How does a small protein grip a surface where greasy side chains lie among charges and exposed backbone? It has to cover the nonpolar patches while compensating any polar group that it cuts off from water. That is the problem posed by this site on a bacterial SGNH hydrolase-type esterase domain-containing protein. All structures and binding effects here are computed, not measured.

The target sequence: MLFVGDSITDFFGRAGRGRDVWMRDFAPLKAANFGISGDTTQDVLWRMRNGELAGFQAKLIILMLGTNNIGRNANADIAAGNAAIVAEFRKRQPQAKVLLLGVFPRGADPASPARAAIREINAELAKLADGTSVHYLDIASAFLDGEGKLRDGAMVDGLHPGPAGYAMWSDAIRSTVWRLMK

The starting design, a 72-residue minibinder: MTDEEILKVLIKAALESPMQYGLSDEEKEKIVKELFKKNKKQLKNIYKNAGNDIFAVIGYFKVILYAYLQNR

This is the structural model for those sequences.
Amino acid sequence: MLFVGDSITDFFGRAGRGRDVWMRDFAPLKAANFGISGDTTQDVLWRMRNGELAGFQAKLIILMLGTNNIGRNANADIAAGNAAIVAEFRKRQPQAKVLLLGVFPRGADPASPARAAIREINAELAKLADGTSVHYLDIASAFLDGEGKLRDGAMVDGLHPGPAGYAMWSDAIRSTVWRLMK
Amino acid sequence: MTDEEILKVLIKAALESPMQYGLSDEEKEKIVKELFKKNKKQLKNIYKNAGNDIFAVIGYFKVILYAYLQNR
């Protein structure tokens, strides 16, 4: 089981962030954290093409990526970057299932340009699911209240989850992970 | 970066990472030192090929570490 992404994924292993949740829920599954702070879709694609999918076999690869591209690349190109990464997973890890997560909400304001960009990107990401090898899940509601604002403790700076945010993440994917790890 | 500086970064990343379920910090550091020694030329090549990017080295080293732990 492998997590791929940026700082949001990387901090799942960090003390004072996601470590307690990771050690409880994902360490027993021998999960690996391939998150790298600051990574864009281009950065992750380069890594996947340059040896980061060799020398092991995964049952499940979880991808959450694209927030670092927002405002720098067209939303369609961010979605295409995720599609290219998923294709690279399929090519190099053909026995693995892929769980593609929607890009997480950022900022308190549901009407912000970043939230609008995320909705557009996630609409394209959902189309990548085939119901067999590639699965899509948007867990944004786990982090949001009934008004679409970030729940207390979800994101400590409006972008990076706090300890409660990583618990929300784990809870939101638990049944899907269990089904796909079978 | 010097070999010593790279190794310190990799040890820190491993000690902060939960990849090594059930290992002590001492065991993690020992494994990191051994894997760095075995893979030093490739790690330094990745550093240069990525435009002197230490994060590319960390990412590739995570793969080496994961593959090692799966085969134990």
């Amino acid at each position: 089981m492998l997590f791929v992404g940026d700082s949001i994924t990387d901090f799942f292993g960090r003390a004072g962030r996601g470590r307690d949740v990771w050690m409880r829920d994902f360490a027993p599954l021998k999960a690996a954290n391939f998150g790298i702070s600051g990574d864009t879709t281009q950065d992750v694609l380069w890594r996947m093409r340059n040896g980061e999918l060799a020398g092991f076999q995964a049952k499940l690869i979880i991808l959450m990526l694209g927030t670092n591209n927002i405002g720098r690349n067209a939303n369609a190109d961010i979605a295409a970057g995720n599609a290219a990464i998923v294709a690279e997973f399929r090519k190099r890890q053909p026995q693995a299932k892929v769980l593609l997560l929607g890009v997480f909400p950022r900022g308190a304001d549901p009407a912000s340009p970043a939230r609008a960009a995320i909705r557009e990107i996630n609409a394209e990401l959902a189309k990548l699911a085939d119901g067999t090898s590639v699965h899509y899940l948007d867990i944004a509601s786990a982090f949001l209240d009934g008004e679409g604002k970030l729940r207390d403790g979800a994101m400590v700076d409006g972008l990076h989850p706090g300890p409660a945010g990583y618990a929300m993440w784990s809870d939101a994917i638990r049944s899907t992970v269990w089904r796909l790890m079978k | 970066m010097t070999d010593e500086e790279i190794l310190k970064v990799l040890i820190k990343a491993a000690l902060e990472s939960p990849m090594q379920y059930g290992l002590s910090d001492e065991e993690k550091e020992k494994i990191v030192k051994e894997l760095f020694k075995k893979n030093k030329k490739q790690l330094k090549n990745i550093y240069k090929n990525a435009g002197n990017d230490i994060f590319a080295v960390i990412g590739y080293f995570k793969v080496i570490l994961y593959a090692y732990l799966q085969n134990r």

Each round makes one or more swaps in the current lead, the best binder so far, and is judged against it.

P18F replaces a loop proline resting on target Gly13 and Trp22. Does it reduce the binder's affinity? Yes, predicted affinity falls sharply, and no reliable bound arrangement emerges. The loop probably lacks room for a phenyl ring.

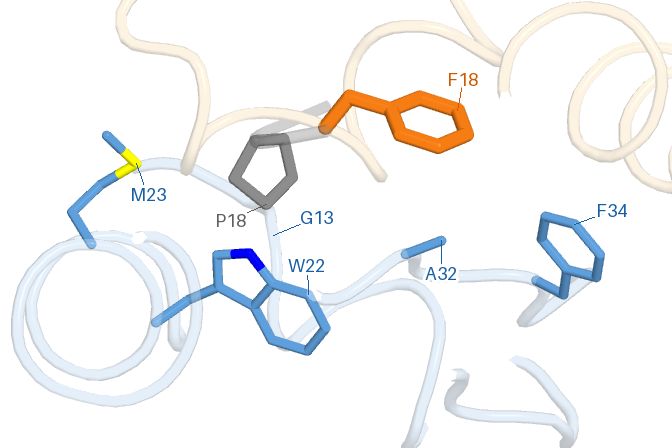
P18F laid onto the earlier pose, with the old side chain gray, the new one orange, and target residues including Gly13 and Trp22 blue. Here and below, any dashes link polar atoms that lie close in one sampled model; the text follows the consensus of the predictions, so the two can differ.

L15M, P18I and Y66E alter that proline, a first-helix leucine whose backbone hydrogen-bonds to target Arg19, and a third-helix tyrosine covering target Ala32, Phe34 and Phe56. Is the set favourable or unfavourable for binding? Strongly unfavourable, as modelled, with the binder's placement uncertain. A carboxylate on a nonpolar patch is a plausible cost, though no swap is isolated.

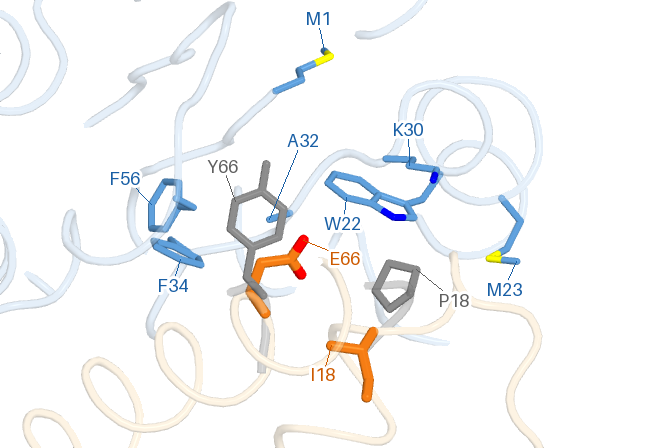
Y66E and P18I, with target Trp22, Ala32, Phe34 and Phe56.

G59R adds a side chain where the third helix just grazes target Ile36 and Glu52. Would you expect it to help engagement? No, it should hinder it severely. The binder has no dependable position, perhaps because arginine props the helix away from the surface.

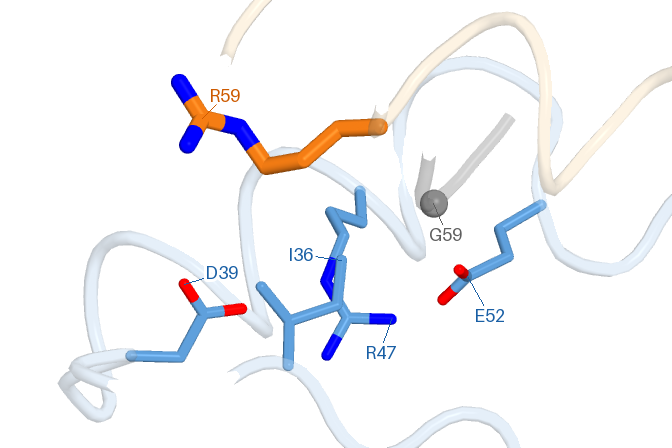
G59R, with target Ile36, Asp39, Arg47 and Glu52.

I58N, V63M and Y66Q change the binder's contact with target Ile36, its valine against target Phe34, Glu52 and Phe56, and the nearby tyrosine. Do they reduce affinity? Yes, the predicted loss is large, and the complex is poorly defined. Two amides may cover nonpolar surface badly, and methionine may be too long.

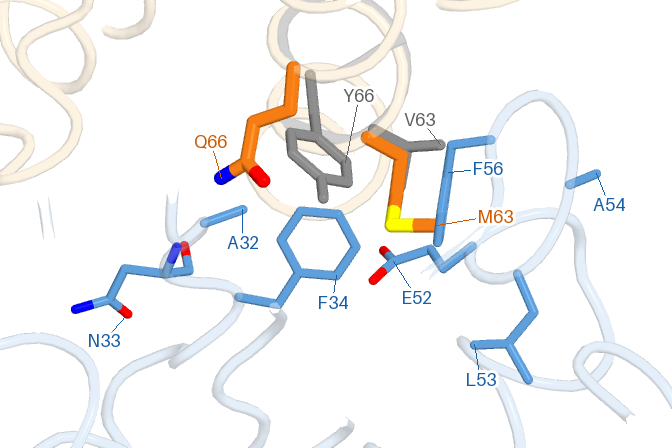
Y66Q and V63M laid onto the earlier pose, near target Phe34, Glu52 and Phe56.

P18I, M19L and K62A replace the loop proline, a methionine touching target Ala32, and a third-helix lysine. That lysine pairs with target Asp10, hydrogen-bonds to the backbone of target Asn33 and Gly35, and lies along target Phe34 and Ile36. Is this favourable or unfavourable? Very unfavourable in the prediction, which cannot settle on a complex. Alanine can make none of the lysine's side-chain bonds, but the loop swaps may share the blame.

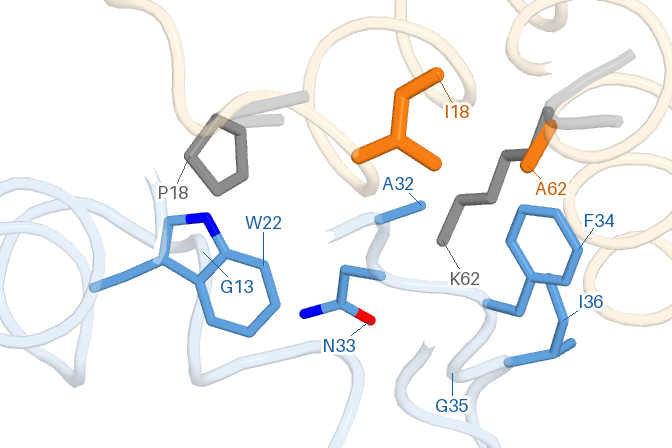
K62A and P18I laid onto the earlier pose, near target Trp22, Asn33 and Gly35.

N49K replaces a second-helix asparagine with no lasting target contact. Would you expect it to help? Yes, it should. The lysine lies against target Trp46 and hydrogen-bonds to target Asn50, suggesting that both its hydrocarbon stem and its amine are useful. This variant becomes the current lead.

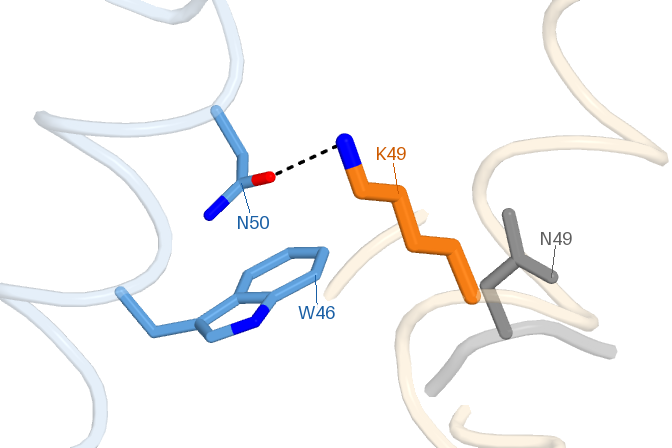
N49K, with target Trp46 and Asn50.

V63A trims the valine facing target Phe34, Glu52 and Phe56. Does it reduce affinity? No, it raises predicted affinity greatly. Alanine still meets target Phe34 and Glu52, while binder Ala67 reaches target Gly55 and Phe56, and binder Tyr66 bonds to the backbone of target Met1. Binder Tyr60 loses its bond to target Glu52, and binder Lys62 leaves target Ile36. A smaller residue probably lets the helix seat better overall. The swap is carried forward.

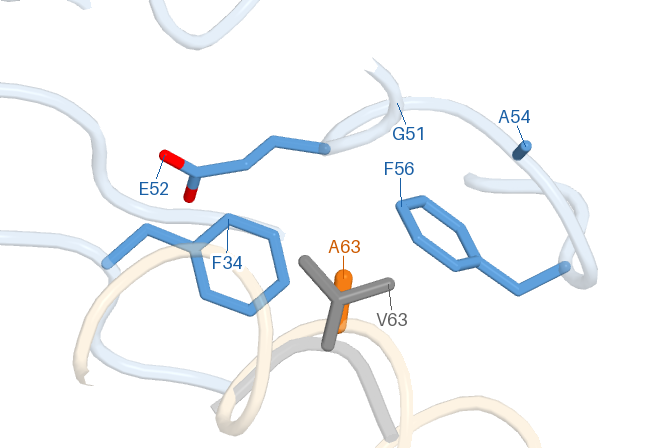
V63A, with target Phe34, Glu52 and Phe56.

A50V enlarges a second-helix alanine lying against target Trp46. Is it favourable or unfavourable? Strongly unfavourable for computed binding. Valine touches the same tryptophan, so the contacts do not explain the loss; its branched shape may suit the gap or the helix poorly.

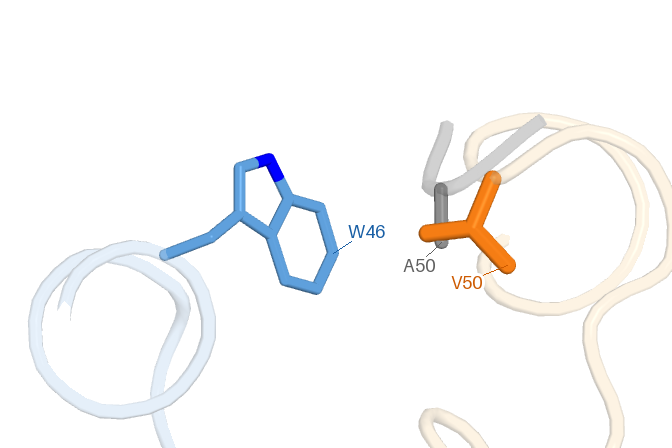
A50V, with target Trp46.

Y66A removes the side chain that covers target Ala32, Phe34 and Phe56 and bonds to target Met1. Would you expect it to help? No, it should hinder engagement. Alanine keeps only the two phenylalanines, and binder Met19, Tyr21 and Ala67 also lose contacts. This patch seems to need more nonpolar bulk.

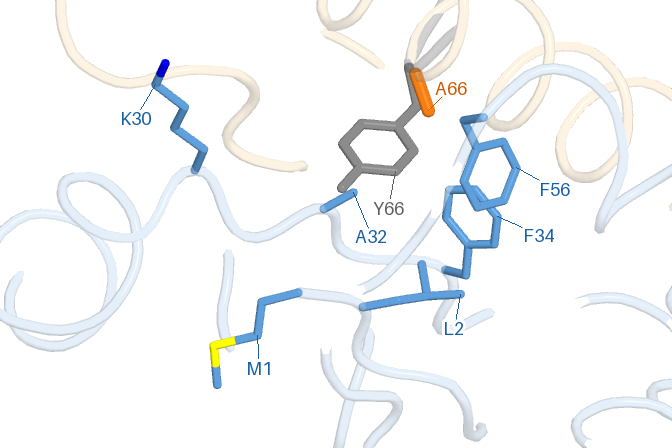
Y66A, with target Met1, Ala32, Phe34 and Phe56.

A63N puts an amide where alanine meets target Phe34 and Glu52. Does it reduce affinity? Yes, predicted affinity drops. Asparagine bonds to the backbone of target Leu53 and Ala54 and trades target Phe34 for Phe56, while binder Ala67 and Gln70 lose contacts. The new bonds apparently do not repay the disturbed fit.

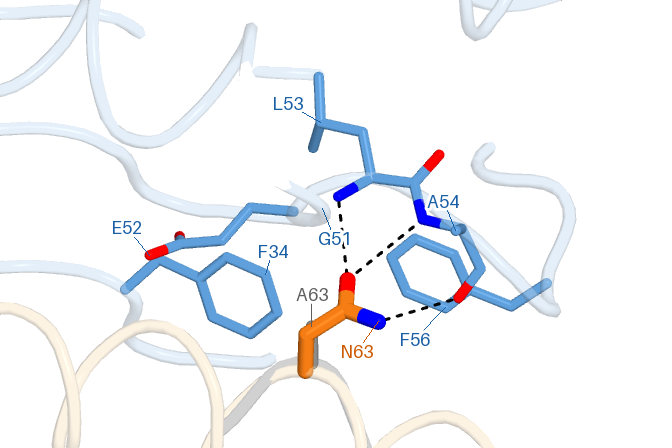
A63N, with target Phe34, Leu53, Ala54 and Phe56.

I46S, A50I and G59L alter a second-helix isoleucine brushing target Trp46 and Asn50, the alanine on that tryptophan, and the glycine near target Ile36, Arg47 and Glu52. Are they favourable or unfavourable? Highly unfavourable, as computed, with no trustworthy placement. Crowding is a likely cause, since enlarging binder position 50 or 59 alone is also costly.

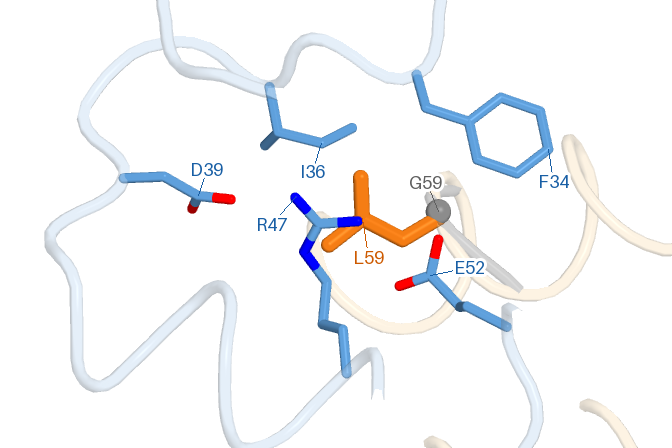
G59L laid onto the earlier pose, near target Ile36, Arg47 and Glu52.

A63K, Y66M and A67H change the alanine beside target Glu52, the tyrosine over target Phe34, and the alanine against target Gly55 and Phe56. Would you expect them to help? No, they should badly hinder engagement, and the bound geometry is unresolved. Replacing two close-fitting alanines with large residues may lift the helix, though the effects cannot be separated.

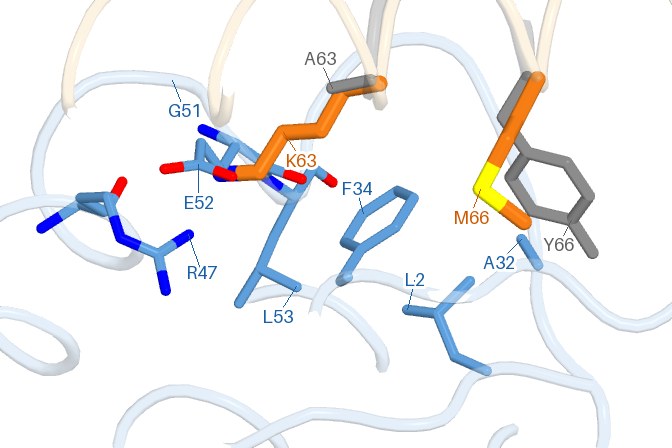
A63K and Y66M laid onto the earlier pose, near target Ala32, Phe34 and Glu52.

L15K, I58F and Y60R replace residues contacting target Arg19, Ile36 and Gly51, respectively. Do they reduce affinity? Yes, by a large predicted margin. Arginine bonds to the backbone of target Gly51 and Ala54, but the lysine and phenylalanine only skim their partners, and binder Glu16 loses a salt bridge to target Arg14. The losses presumably outweigh the gains.

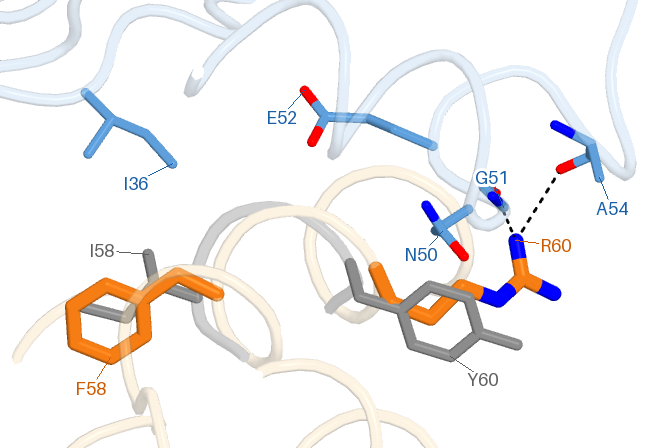
Y60R and I58F, with target Ile36, Gly51 and Ala54.

G59H places a ring where glycine lightly meets target Ile36, Arg47 and Glu52. Is it favourable or unfavourable? Deeply unfavourable in the model, which yields no convincing complex. With arginine and leucine variants faring alike, size seems a likelier cause than charge.

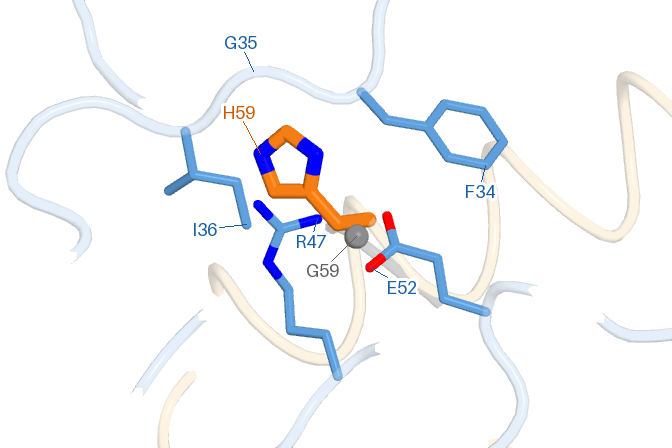
G59H, with target Ile36, Arg47 and Glu52.

Y60I, A63S and Y66F change the tyrosine on target Gly51, the alanine on target Phe34 and Glu52, and the tyrosine bonded to target Met1. Would you expect them to help? No, predicted engagement seems unaffected, so the current lead stays. Isoleucine spans target Arg47, Gly51 and Glu52, and serine keeps alanine's partners. Phenylalanine gives up the hydrogen bond but holds the nonpolar patch and adds target Leu2, suggesting that the hydroxyl is dispensable.

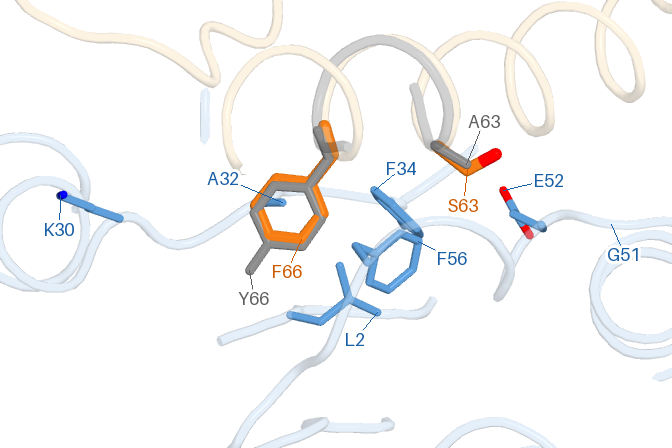
Y66F and A63S, with target Leu2, Phe34, Glu52 and Phe56.

K49Q replaces the lysine that rests on target Trp46 and bonds to target Asn50. Does it reduce affinity? Yes, modelled affinity falls. Glutamine keeps the tryptophan contact but misses the hydrogen bond. Like the original asparagine, it may lack the necessary reach or charge.

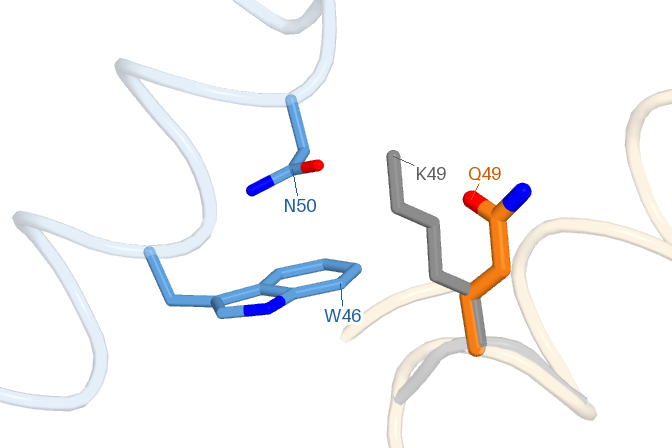
K49Q, with target Trp46 and Asn50.

Y60I alone replaces the third-helix tyrosine on target Gly51. Is it favourable or unfavourable? Neither; it looks neutral in the prediction and is not kept. Isoleucine again adds target Arg47 and Glu52 as neighbours, a reminder that extra contacts need not improve a design.

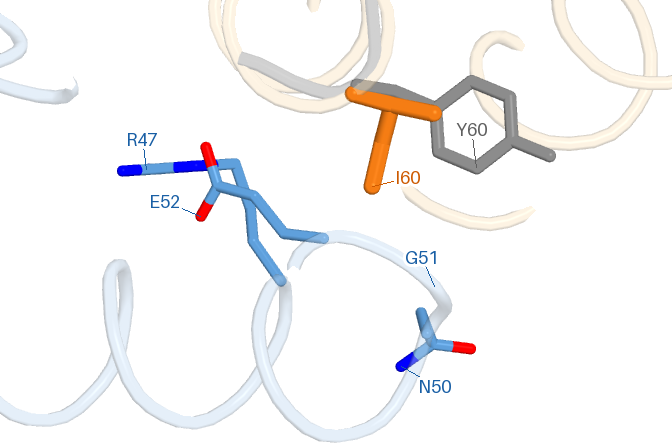
Y60I, with target Arg47, Gly51 and Glu52.

P18G, F55R and Y66L replace the proline now touching target Gly13, a third-helix phenylalanine on target Ile36, and the tyrosine over target Ala32, Phe34 and Phe56. Would you expect them to help? Yes, they should, and all three are kept. The glycine backbone hydrogen-bonds to target Trp22, and leucine covers the tyrosine's nonpolar patch. Arginine stays on target Ile36, bonds to the backbone of target Gly38 and forms salt bridges with target Asp39 and Asp43. That charge pairing is an attractive explanation, but no swap can be credited alone. The gain comes despite like charges approaching: binder Lys12 nears target Arg14, and binder Glu16 nears target Asp10.

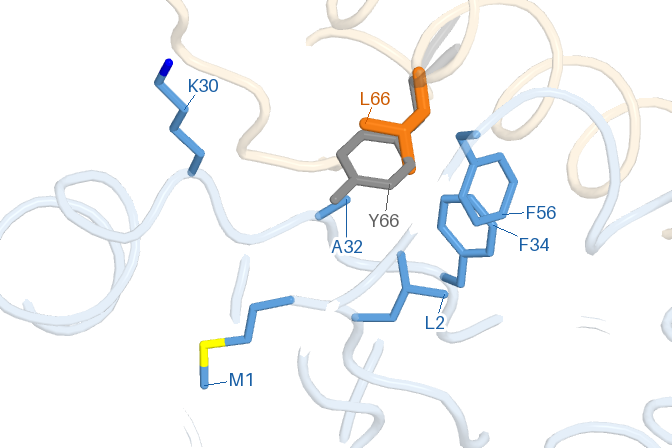
Y66L, with target Ala32, Phe34 and Phe56.

The best design of the series carries P18G, N49K, F55R, V63A and Y66L, and its predicted binding is far better than that of the start.

Its sequence: MTDEEILKVLIKAALESGMQYGLSDEEKEKIVKELFKKNKKQLKNIYKKAGNDIRAVIGYFKAILLAYLQNR

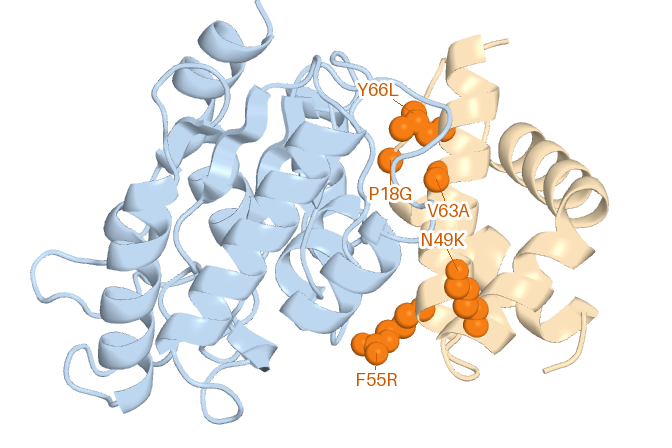
The whole final complex, with the target pale blue, the binder pale orange, and side chains that differ from the start as orange spheres.

What, then, does this target want? The predictions favour a closely seated third helix, with glycine at binder position 59 and a small residue such as alanine at 63. Binder position 66 suits a sizeable nonpolar side chain over target Phe34 and Phe56, with tyrosine, phenylalanine and leucine all appearing in well-ranked designs. Binder Ile58, Lys62 and Ala67 also line the interface, although none is tested alone.

Around that helix, the predictions favour binder Lys49 reaching target Trp46 and Asn50, with binder Ala50 beside it. As part of a combination, they also favour binder Arg55 facing target Asp39 and Asp43, and glycine at loop position 18. They argue against bulk at binder positions 18, 50, 59 and 63, against shortening binder Lys49 to an amide, and against cutting position 66 down to alanine.